A phenylalanine on a strand of the target, a fungal EthD domain-containing protein, lay at the heart of the site, where it met two helices of an 81-residue minibinder.

Target sequence: MLIQILFTQGAVFDTDYYVKVHMPLIAKSFPSTLLSWEVNTLPSDAPFCIQAQVEWTTEEAFASLPNSEAGQKIFADVPNFSKEGPIFMKLQPIAGSA

Starting binder sequence: SGEALLNLLGLAIKALKKFVKNPPKDKKILKQIVEAFEFNYDFFEVMLKYIDPNDEEKVERGREYMKEFKRLIKELAEGLN

The predicted pose of the binder on its target:
Amino acid sequence: MLIQILFTQGAVFDTDYYVKVHMPLIAKSFPSTLLSWEVNTLPSDAPFCIQAQVEWTTEEAFASLPNSEAGQKIFADVPNFSKEGPIFMKLQPIAGSA
Amino acid sequence: SGEALLNLLGLAIKALKKFVKNPPKDKKILKQIVEAFEFNYDFFEVMLKYIDPNDEEKVERGREYMKEFKRLIKELAEGLN
Repeated sequence: MLIQILFTQGAVFDTDYYVKVHMPLIAKSFPSTLLSWEVNTLPSDAPFCIQAQVEWTTEEAFASLPNSEAGQKIFADVPNFSKEGPIFMKLQPIAGSA
Repeated sequence: SGEALLNLLGLAIKALKKFVKNPPKDKKILKQIVEAFEFNYDFFEVMLKYIDPNDEEKVERGREYMKEFKRLIKELAEGLN
């Protein structure tokens, strides 16, 4: 199950922390349910500065994070790199290469 | 248990308020932003169902946040008319 994560253009977003600290924390916390992640920057004239794409084994694996200690720690870490919240989007895959 | 999720939803509302206050003038961009927040609303609606239903305080806060989120999306979308 693919989740897109977007962050608005803002005065402060710590990309280095996000990539080197935050995303590895998630991967360490959920080694069997987080399948892959990638982070991309967007053009400065776009409404978003960062787009991440994260694949989970199931929708429940992601959506149940609020009820786990590790998931709560991950969500509580967001103010360390962003002053505005992430925007989550569930992707419905319709085509792709294996 | 669901406190971090509710705080995250609060941050998403803050982002949405930024667009409501200063909406994109290009209607194609505005439509894309509205659609992004509509999908985000649907996703938070799913996530909130996994909060303990017996934690009535958090359930009610989630409901209040979702009501505000929906209202703000509607306000932003008025620029498309």

This residue, target F88, touched binder L8 on helix 1 and N40, F43 and F44 on helix 2. All structures and binding outcomes were computed, and none was tested by experiment. Each design was compared with its parent, the best design up to that point.

Predicted binding by the N40R design trailed far behind that of the parent. Binder N40 had rested against target I87 and F88 and hydrogen-bonded to the F88 backbone. With arginine, the complex could not be modelled reliably, perhaps because a long, charged side chain fitted poorly against this strand.

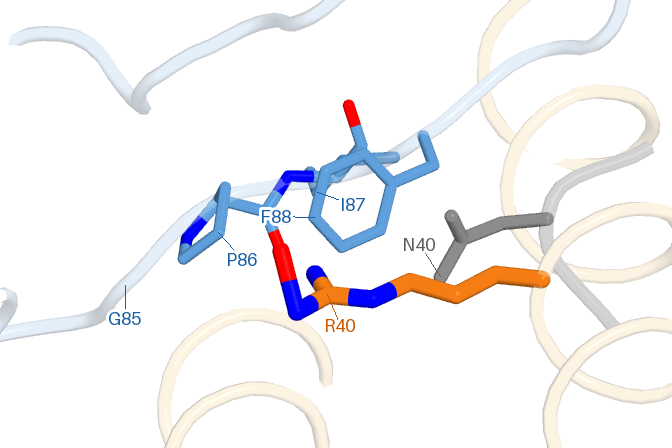
N40R is shown with the old side chain in gray, the new one in orange, and target G85, P86, I87 and F88 in blue. Dashes in these pictures mark polar contacts in a single prediction; the discussion ignores those that don't recur across predictions.

In silico, the affinity of the M47W design improved over the parent. On helix 2, tryptophan kept methionine's contacts with target F62, A63, P66 and F75, reached F88, and hydrogen-bonded to the F62 and A63 backbone. Its broad ring and NH donor probably suited this aromatic patch, and the swap was kept.

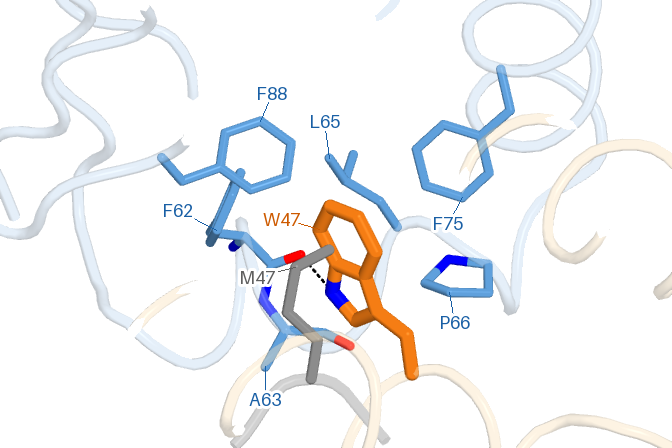
M47W is shown among target F62, A63, P66, F75 and F88.

For A12T, the computed verdict was favorable. Alanine on helix 1 had only grazed target G85 and P86, whereas threonine hydrogen-bonded to the P86 backbone, a likely source of the gain. This design became the parent.

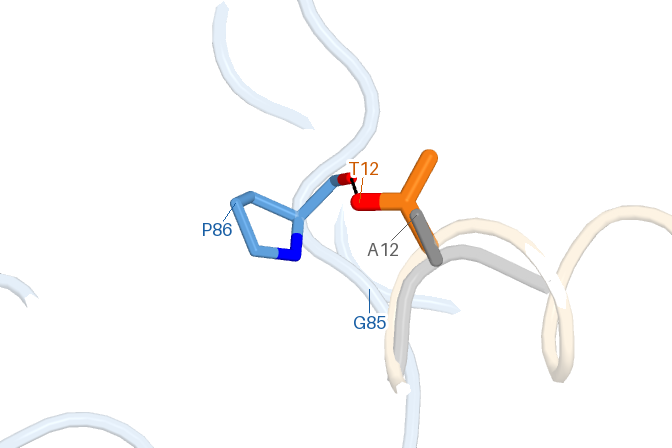
A12T is shown beside target G85 and P86.

The L8Y design underperformed the parent in the prediction. Both side chains lay against target F75, V78 and P86, so the contacts did not explain the loss. Tyrosine's bulk or hydroxyl may have been costly in this nonpolar spot.

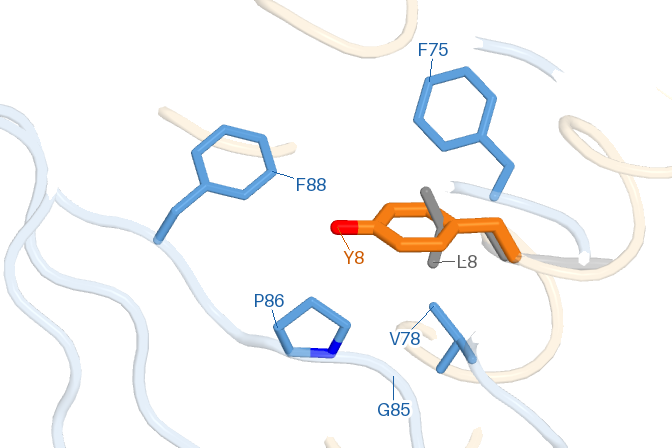
L8Y is shown with target F75, V78, P86 and F88.

Together, K18S and W47I did essentially nothing to modelled binding. On helix 1, S18 traded lysine's salt bridge with target E84 and its bond to the Q9 backbone for a hydrogen bond to E84. Of tryptophan's partners, I47 retained only target P66. These losses left the neutral result unexplained, and neither swap was kept.

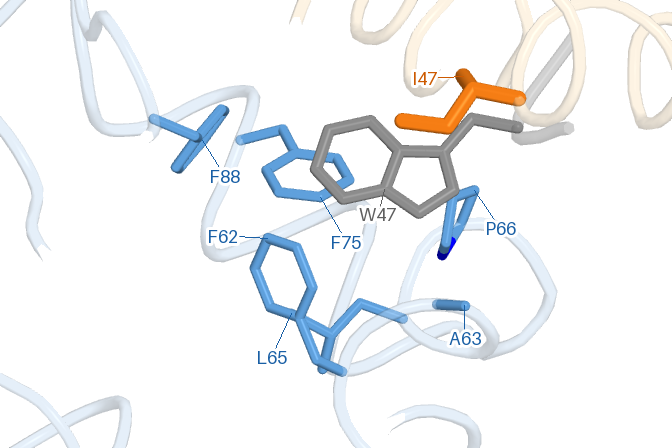
W47I is shown among target F62, A63, P66, F75 and F88.

The N40Q design was expected to keep about the parent's affinity. Glutamine preserved the contacts with target I87 and F88, including the backbone hydrogen bond, and added a bond to the P86 backbone, while binder A15 lost touch with I87. The parent retained N40.

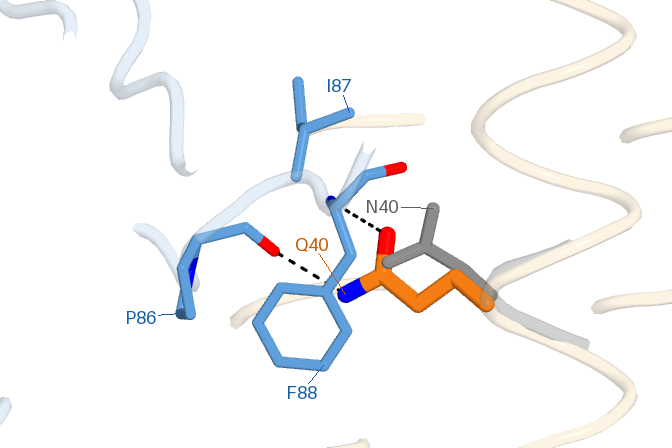
N40Q is shown beside target P86, I87 and F88.

Predicted binding by the design combining I29E and W47M fell short of the parent's. Binder position 29, on helix 2, went from no stable contact to a glancing one with target P47. Methionine kept target P66 and F75 but gave up F62, A63 and F88. This comparison alone could not apportion the loss.

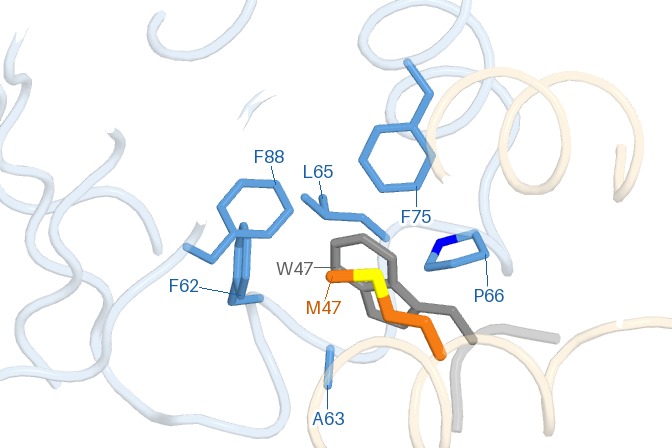
W47M is shown with target F62, A63, P66, F75 and F88.

With W47M alone, computed affinity declined relative to the parent. The same packing and backbone hydrogen bonds disappeared, and binder F43 parted from target A63. Restoring methionine was therefore harmful even without I29E.

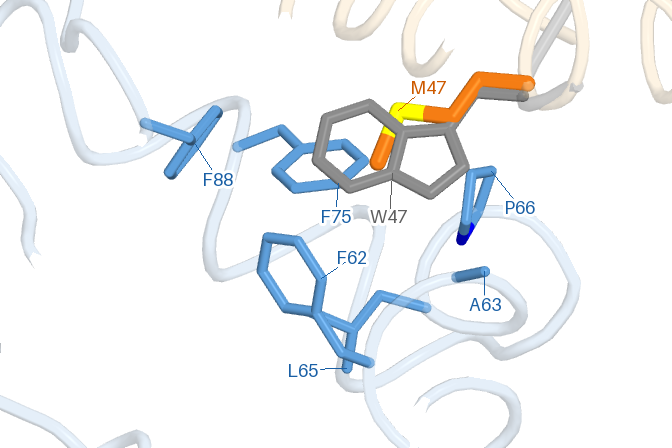
W47M is shown among target F62, A63, L65, P66, F75 and F88.

For K14A, the predicted verdict was neutral. Lysine on helix 1 had leaned on target E84, while alanine scarcely reached K83 and E84, and binder L11 picked up target P79. The lysine contact apparently contributed little, and the parent was unchanged.

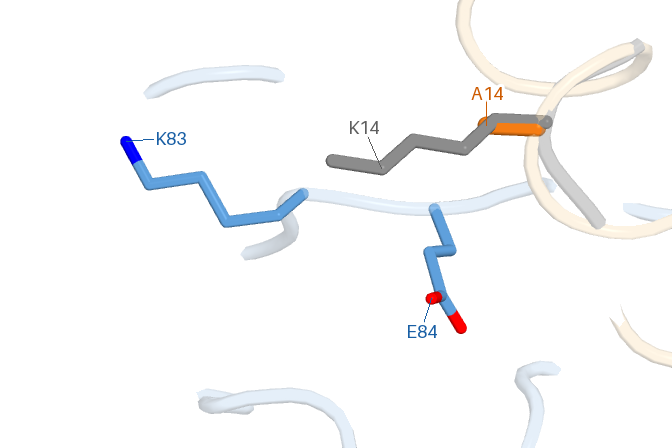
K14A is shown beside target K83 and E84.

The design pairing L11N with W47F underperformed the parent when modelled. On helix 1, N11 held the main-chain hydrogen bond with target G85 but lost leucine's packing against V78, K83 and G85. F47 covered much of tryptophan's patch, without the hydrogen bonds or the target F88 contact. Either swap could have been responsible.

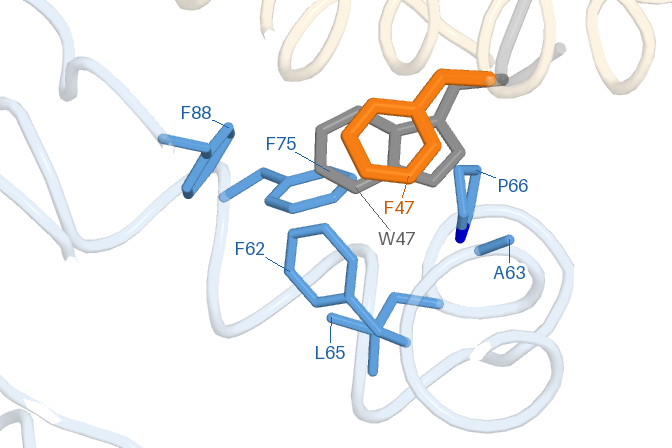
W47F is shown with target F62, A63, P66, F75 and F88.

The effect of A36Q was to improve predicted binding. Alanine on helix 2 had touched only target M89, and the longer glutamine also reached F48, plausibly covering more of the surface. Elsewhere, binder K14 gained a hydrogen bond to the target K83 backbone. The swap was carried forward.

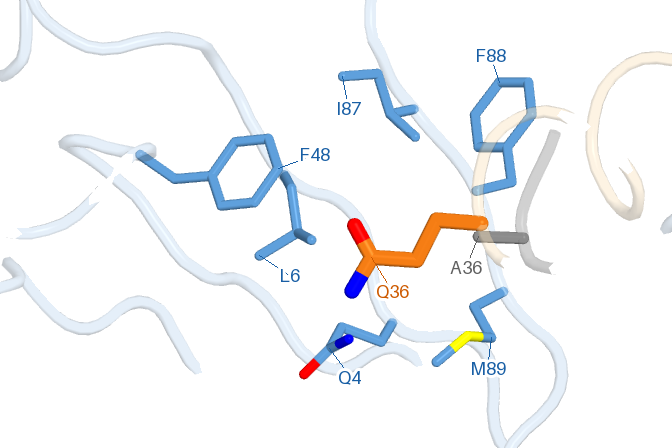
A36Q is shown near target L6, F48, I87 and M89.

The A15M design was expected to lose a great deal of affinity. Alanine on helix 1 had touched target E84, while methionine also met F7, T8, G85, P86 and I87. Binder K14 lost its bond to target K83, and binder A4 and L11 lost contacts, suggesting that the added bulk displaced the helix.

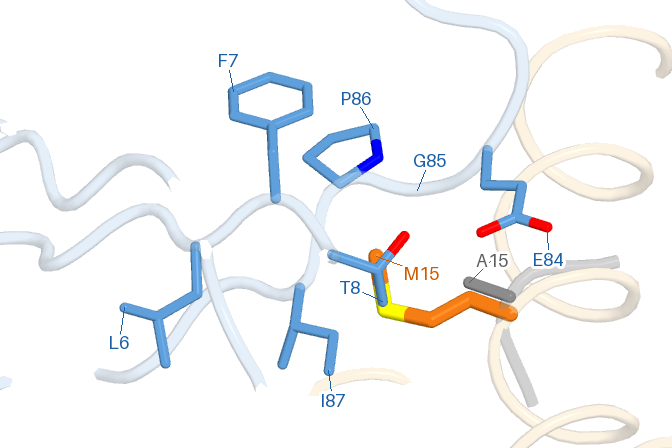
A15M is shown among target F7, T8, E84, G85, P86 and I87.

Modelled binding by the A4L design trailed that of the parent. Near the start of helix 1, leucine met target Q72 and A76 just as alanine had. The larger side chain found no new partner, and the contacts gave no reason for the decline.

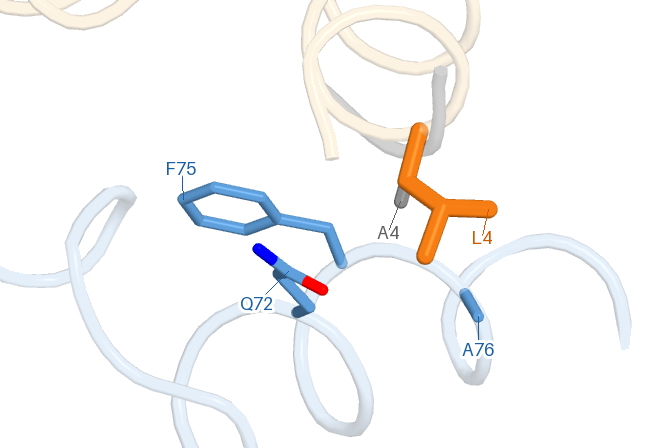
A4L is shown beside target Q72, F75 and A76.

In silico, affinity with L8Y and I29V dropped sharply. Tyrosine again kept target F75, V78 and P86, valine lost a faint contact with target P47, and binder K14 lost its bond to target K83. The earlier L8Y result cast suspicion on tyrosine, although I29V was never tested alone.

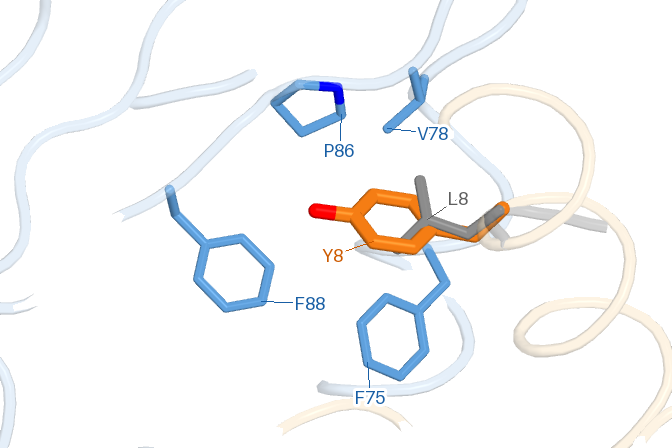
L8Y is shown among target F75, V78, P86 and F88.

For F43I, the computed verdict was neutral. Isoleucine on helix 2 stayed against target F62 and let go of A63, suggesting that an aromatic ring was dispensable here. The swap was not adopted.

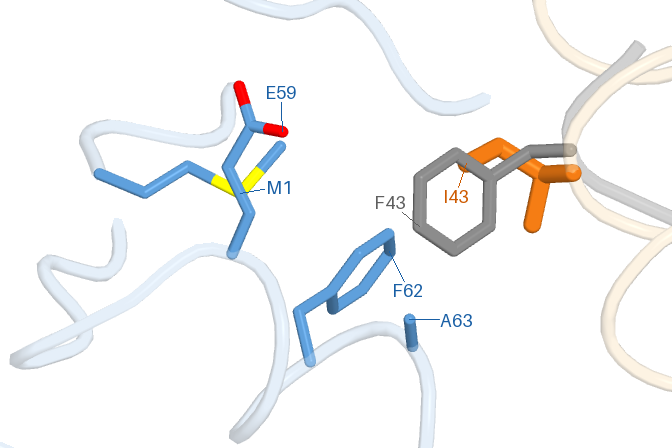
F43I is shown with target M1, E59, F62 and A63.

The L11V design was predicted to underperform the parent by a wide margin. Leucine had touched target P79 and E84, with its main chain hydrogen-bonded to G85. Valine lay against K83, E84 and G85 and lacked that bond. Branching close to the backbone may have disturbed the fit against this target loop.

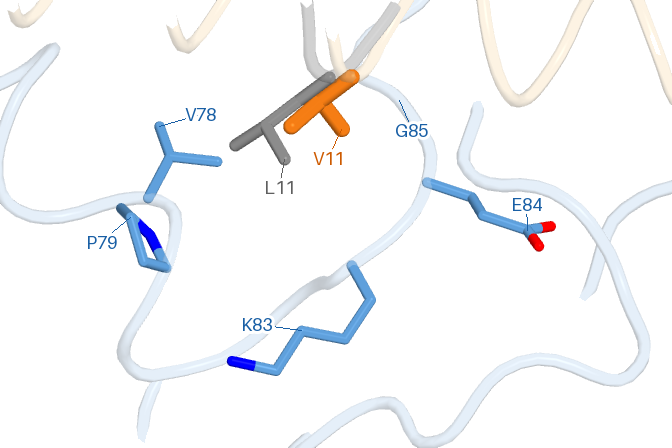
L11V is shown near target P79, K83, E84 and G85.

The joint effect of N40S and F43V was to improve predicted binding greatly. Serine kept the hydrogen bond to the target F88 backbone while shedding asparagine's packing against I87 and F88. Valine retained target F62 and exchanged A63 for F88. Binder T12, Q36 and F39 gained contacts with target G85, L6 and I3, respectively, so the smaller pair may have let the binder settle closer. Neither swap could be credited alone, and both were kept.

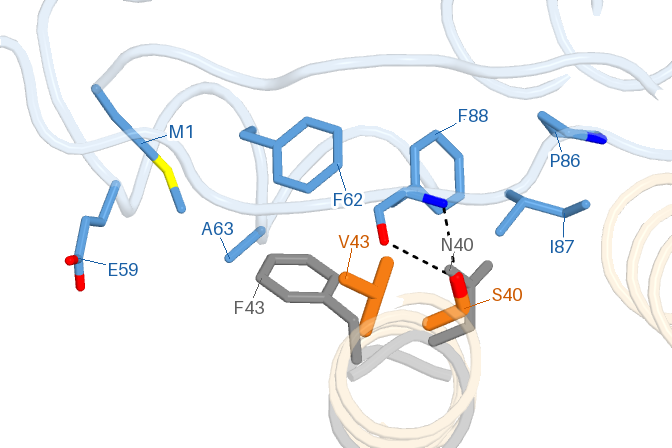
N40S and F43V are shown with target F62, A63, P86, I87 and F88.

This design was the best overall, carrying A12T, A36Q, N40S, F43V and M47W. Its predicted binding was far better than that of the start, and its interface was modelled with confidence.

Final binder sequence: SGEALLNLLGLTIKALKKFVKNPPKDKKILKQIVEQFEFSYDVFEVWLKYIDPNDEEKVERGREYMKEFKRLIKELAEGLN

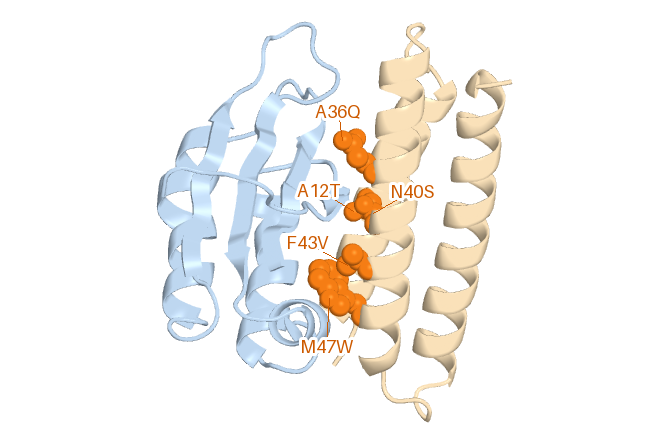
The whole final complex is shown with the target in pale blue, the binder in pale orange, and side chains that differ from the start as orange spheres.

Overall, the predictions favored nonpolar packing around target F62, F75 and F88, together with hydrogen bonds to the target backbone. On binder helix 2, they preferred tryptophan to methionine at position 47, although isoleucine was tolerated alongside K18S. They also favored glutamine at 36, and a small hydrogen-bonding serine at 40 paired with a compact valine at 43. On helix 1, they favored leucine at 8 and 11 and threonine at 12, facing target F75, V78 and the loop around G85, with a small alanine at 4 and 15. The choices to avoid were arginine at 40, tyrosine at 8, valine at 11, leucine at 4 and methionine at 15, where a wider spread of contacts came with much weaker predicted binding.